The target is a cupin domain-containing protein from Gammaproteobacteria.

Target sequence: MNNLLTELPENLTGEVFQTIIENKGVKIERITSLGQVTPAGEWYDQPQNEWVLLLQGRARLAFEDGREQSLQPGDHAWLPAHCRHRVSWTDPDQPTLWLAVHWPRPE

Starting nanobody, numbered sequentially along the chain: EVQLVESGGGLVQPGGSLRLSCAASGRTSSIKLMAWFRQAPGQEREFVAGISVSSDRTLYADSVRGRFTNSRDNSKNTLYLQMNSLRAEDTAVYYCAAAIEDRFHLVSKVGKMDYWGQGTLVTVSS

Here is the predicted structure of the unmutated complex.
Amino acid sequence: MNNLLTELPENLTGEVFQTIIENKGVKIERITSLGQVTPAGEWYDQPQNEWVLLLQGRARLAFEDGREQSLQPGDHAWLPAHCRHRVSWTDPDQPTLWLAVHWPRPE
Amino acid sequence: EVQLVESGGGLVQPGGSLRLSCAASGRTSSIKLMAWFRQAPGQEREFVAGISVSSDRTLYADSVRGRFTNSRDNSKNTLYLQMNSLRAEDTAVYYCAAAIEDRFHLVSKVGKMDYWGQGTLVTVSS
């Protein structure tokens, strides 16, 4: 895909992850959400670093220490390796588009 | 046509560690999600940890947060669960599960798994 704001997935009953580039441990993907959240009592915990940018829509992240971070287009979040987080809300009335970049921790 | 075989269960003292393995065979290229669930006597199966094959995103139940680590070995089609700081309430039969739909928000849902292993018993007792 040449434009991340177009050619959205047709079926958004669940979040859709689409790899844009994956090379030498770096992975860039578009994530499309429509109202999906991480179930309560469950947490992401990944060995890779992640940086995520919200391109369109609205979302909220929640962190293990109780902090929350609301995101609108242009907002971004740094999710270092093993940072426990969840997506606590995504806008159910419009698609939310995320650009995510993953890379390994330094040795 | 996907088979999942768990191993590594056993008896361990509280505070100890175990590493479970789940070997996948058959049409493993169709697998998009893999997960560990557990079932204590008289209880329903509950989610422990899940992983997306394509994104390597990992999700954990709060009850195992910070103590268990889910990982994969792509070259061997094997899912691992490293269990540290074990407690009596971790006693259960642990099941490996896999799904062919790539909808990660469903990885914690028992009813959304397409394949199940037969389970391996973990007992945490003095």

Every complex described here is a model, and every binding outcome is a prediction rather than a measurement.

What does L59S, in the nanobody's CDR2, do to the starting design? Computed binding goes down. L59 lies against target E42, W43 and Y44, whereas the serine variant cannot be placed reliably on the target. Serine is probably too small and polar to cover that patch. The starting design remains the incumbent, the best so far.

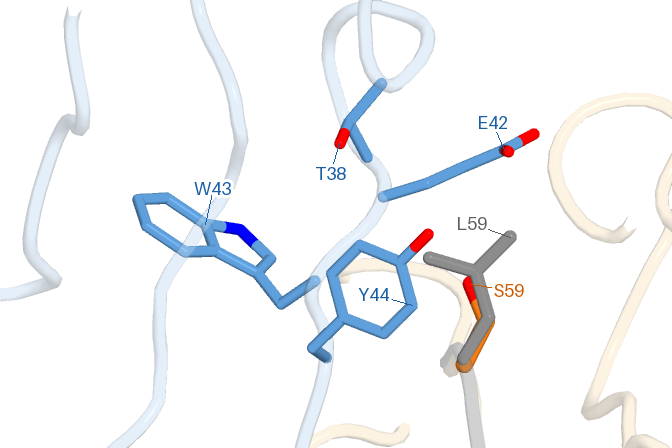
L59S laid onto the earlier pose near target T38, E42, W43 and Y44, with the old side chain gray, the new one orange and target residues blue. Each close-up shows one of several predicted models, with close polar atoms joined by dashes; the text counts only contacts that most of the models share.

How does D56I, also in CDR2, compare? It scores above the starting design and becomes the incumbent. The aspartate only grazes target Q46 and Q48, while isoleucine rests against target H102. A nonpolar side chain plausibly suits the face of that ring better than a carboxylate that prefers water.

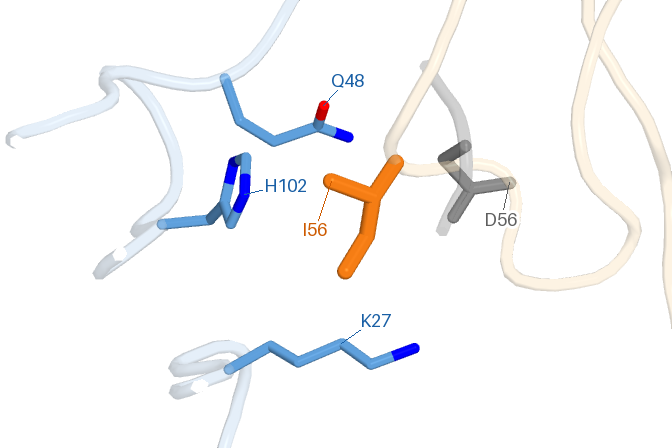
D56I with target K27, Q48 and H102.

What follows from R103S in CDR3? Computed binding is about unchanged, and the substitution is not kept. The arginine hydrogen-bonds to the backbone of target N11 and touches N11 and G14, but serine makes no lasting contact. Arginine's contacts apparently add little, perhaps because holding a long, flexible side chain still has a cost.

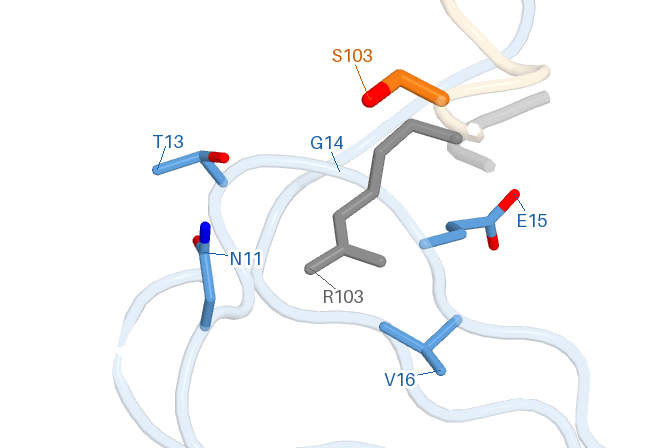
R103S beside the target loop from N11 to V16.

And R103Y at the same position? Computed binding goes up, so Y103 joins I56 in the incumbent. Tyrosine hydrogen-bonds to target N11 and lies against T13 and G14. Its rigid, flat ring may fit this loop better than arginine does, since glycine leaves the backbone accessible.

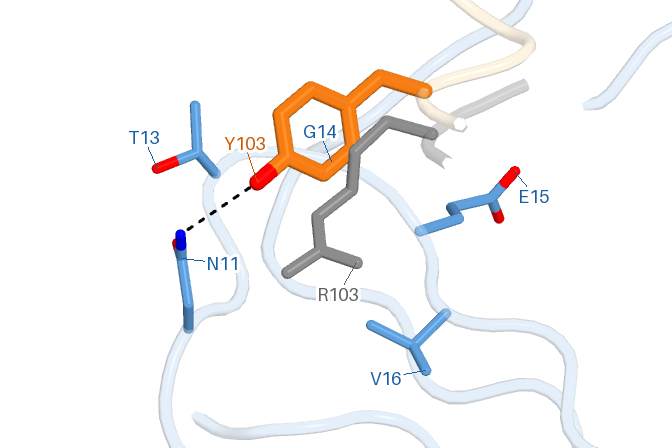
R103Y with target N11, T13 and G14.

How does L59Y fare in CDR2? The variant scores far below the incumbent. Of leucine's three target partners, E42, W43 and Y44, tyrosine keeps only Y44. Binder D102 and F104 gain contact with target F17, while binder Y103 loses target T13. The ring seems to fit poorly and shift the nearby interface, so L59 stays.

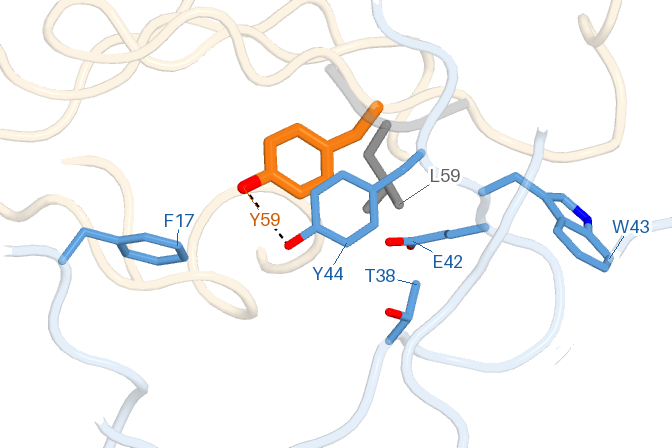
L59Y with target F17, E42, W43 and Y44.

What happens with R57K, which keeps a positive charge in CDR2? Computed binding drops sharply, and R57 is retained. The arginine lies against target F17 and Y44, forms salt bridges with E29 and E50, and hydrogen-bonds to H102. With lysine, the model finds no dependable binding arrangement. Charge alone appears insufficient: arginine's flat guanidinium group can meet aromatic rings while donating hydrogen bonds in several directions.

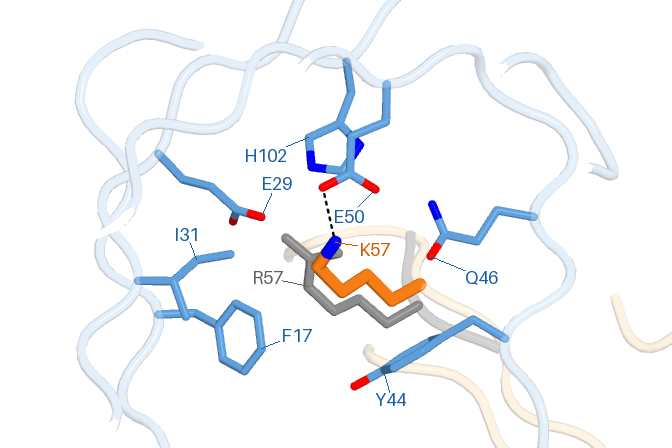
R57K with target F17, E29, Y44, E50 and H102.

Where does I56Y, in CDR2, land? It scores below the incumbent and is set aside. Like isoleucine, tyrosine touches target H102, and it adds K27, Q48 and a hydrogen bond to E22. However, binder T58 loses a hydrogen bond to the backbone of target D45, and binder Y103 loses target T13. Making room for the ring may cost more than its new contacts return.

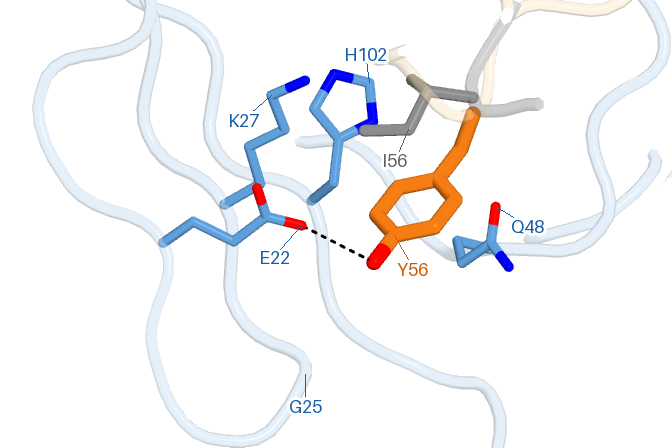
I56Y with target E22, K27, Q48 and H102.

What is the effect of S108I in CDR3? Computed binding goes down steeply, so serine stays. Its hydroxyl hydrogen-bonds to target E42, which isoleucine cannot do, and the new side chain finds no stable partner. Binder Y103 and H105 also lose target T13 and Q36, respectively. The small polar residue probably helps hold CDR3 against the target.

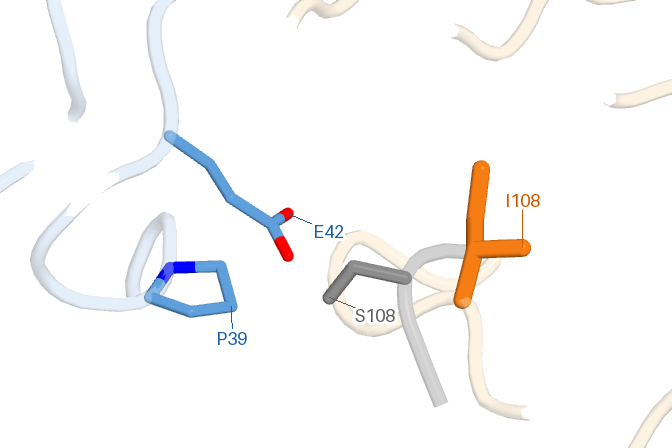
S108I with target P39 and E42.

What does T58Q bring to CDR2? This variant scores far above the incumbent and replaces it. The backbone-to-backbone hydrogen bond with target D45 persists, while threonine's additional bond to that backbone gives way to glutamine's contact with target P47. Binder F104 gains contact with target F17, although R57 loses its bond to target H102 and Y103 loses target T13. Reaching the proline ring may help, but these trades do not fully explain so large a gain.

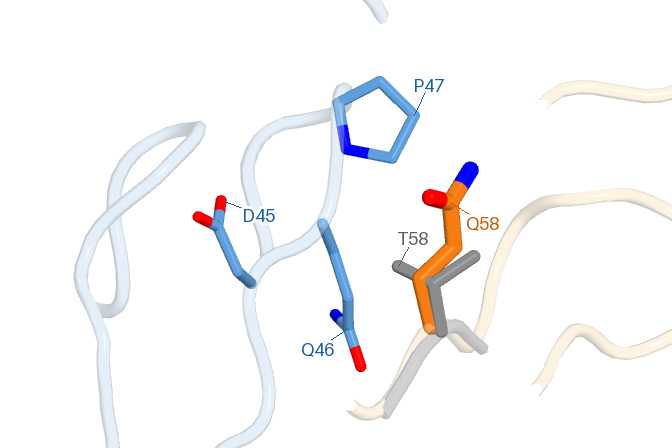
T58Q with target D45, Q46 and P47.

How does the incumbent, now carrying I56, Q58 and Y103, respond to R57V in CDR2? Computed binding falls a long way, and arginine is kept. In the incumbent, R57 contacts target F17 and Y44 and pairs with E29, whereas the valine variant has no trustworthy pose. Together with the lysine result, this suggests that the site needs arginine's combination of reach, shape and charge.

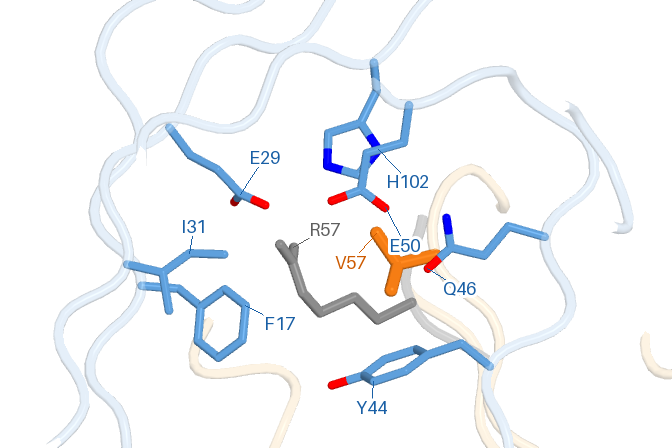
R57V with target F17, E29, Y44 and E50.

What about I56R in CDR2? It scores far below the incumbent and is dropped. Isoleucine now touches both K27 and H102 on the target, and arginine exchanges these for a salt bridge with target E22. Binder R57 regains its bond to target H102, but Q58 loses target P47. The salt bridge seems a poor substitute for close nonpolar contact.

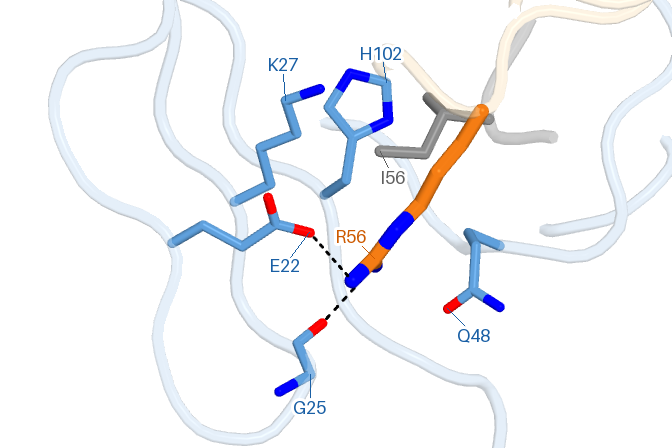
I56R with target E22, K27 and H102.

How does K109L, in CDR3, turn out? Computed binding goes down markedly, so K109 remains. Lysine only brushes target P39, and leucine holds no consistent contact. Binder L106 gains target Q36 and V37, but binder R65, Y103 and H105 lose their contacts with target W43, N11 and Q36, respectively. Lysine's own contact does not explain the loss, which may reflect a change in the shape of CDR3.

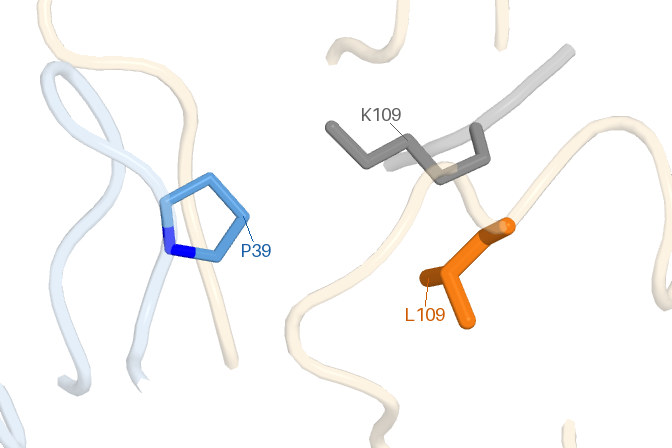
K109L beside target P39.

What comes of F104D in CDR3? The variant scores far below the incumbent and is discarded. Phenylalanine nestles against target F17 and Y44, while aspartate merely skims G14, E15 and F17. Binder R57 also loses target Y44, and Y103 loses its bond to target N11. The substitution likely breaks up an aromatic cluster, and it puts a negative charge near target E15.

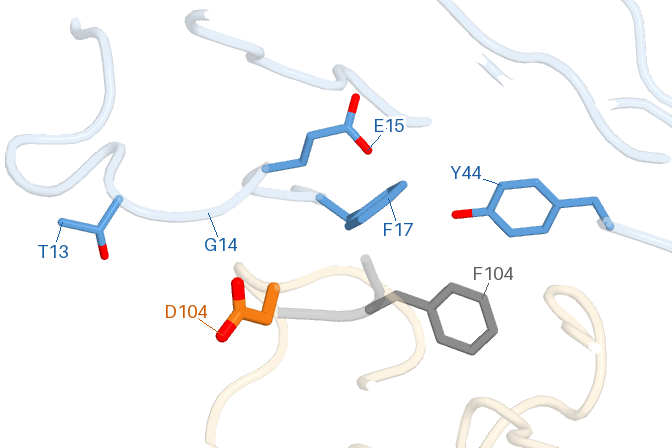
F104D with target G14, E15, F17 and Y44.

How does L59F compare in CDR2? Computed binding goes down by a wide margin, and leucine stays. Like tyrosine, phenylalanine keeps target Y44 but loses E42 and W43. Binder R57 gains a hydrogen bond to target Q46, while framework R65 loses target W43. Since both rings do poorly, their shape is a likelier cause than tyrosine's hydroxyl.

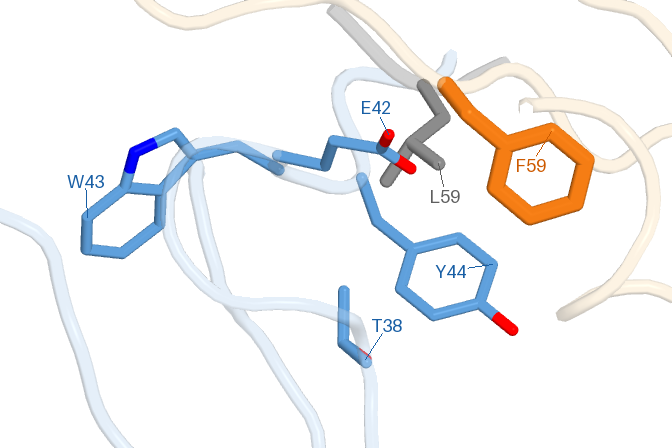
L59F with target E42, W43 and Y44.

What does I56F do in CDR2? It scores far below the incumbent and is not carried forward. Phenylalanine keeps target H102 but touches Q48 in place of K27. Binder R57 recovers its bond to target H102, while Y103 loses its bond to target N11. As with tyrosine, the ring may be too bulky to sit here without disturbing other contacts.

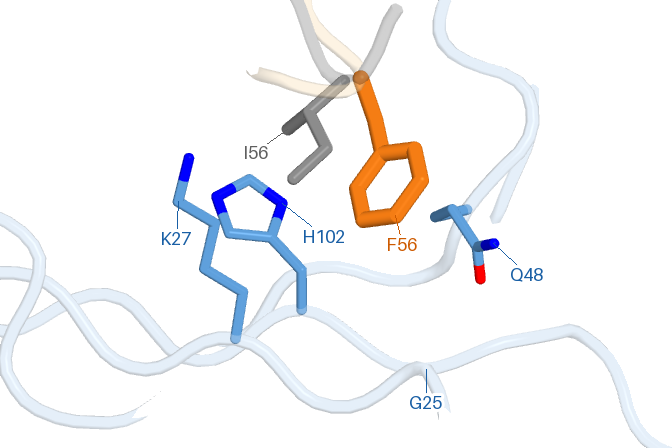
I56F with target K27, Q48 and H102.

And I56L, which swaps that CDR2 residue for its isomer? Computed binding goes down, leaving isoleucine in place. Leucine also keeps target H102 and trades K27 for Q48. Binder R57 regains its bond to target H102, but Q58 loses target P47. With size and hydrophobicity nearly equal, isoleucine's branching next to the backbone probably accounts for its advantage.

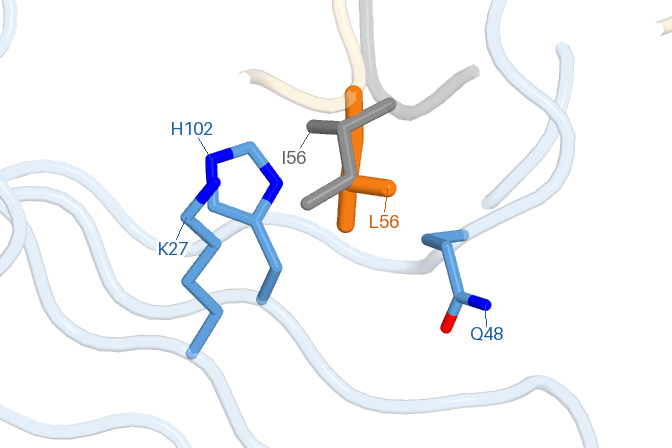
I56L with target K27, Q48 and H102.

The best design carries D56I, T58Q and R103Y. Its modeled interface is confident, and its computed binding is far above that of the starting nanobody.

Final sequence: EVQLVESGGGLVQPGGSLRLSCAASGRTSSIKLMAWFRQAPGQEREFVAGISVSSIRQLYADSVRGRFTNSRDNSKNTLYLQMNSLRAEDTAVYYCAAAIEDYFHLVSKVGKMDYWGQGTLVTVSS

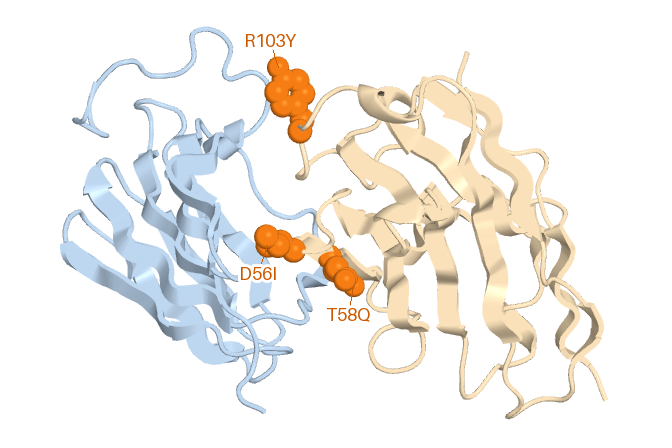
The whole final complex, with the target pale blue, the binder pale orange and the side chains changed by D56I, T58Q and R103Y as orange spheres.

For this target, the predictions favor an interface centered on its F17 and its stretch from E42 to P47. In CDR2, they favor compact, branched isoleucine at 56 against target K27 and H102, and arginine at 57 against F17, Y44 and E29. Glutamine at 58 reaches target P47, and leucine at 59 spans E42 to Y44. In CDR3, they favor tyrosine at 103 along the target's N11 to G14 loop, phenylalanine at 104 against F17 and Y44, and a small hydrogen-bond donor at 108 for E42. Framework F47, Y60, D62 and R65 and CDR3 H105 also contact the target, but no variant tests them.

The predictions disfavor rings or serine at binder position 59, lysine or valine at 57, and rings, arginine or leucine in place of I56. They also disfavor aspartate at 104, isoleucine at 108 and leucine at 109, even though K109 hardly meets the target. Overall, they favor side chains that fit closely while preserving the surrounding interface, more than those that simply add bulk or a salt bridge.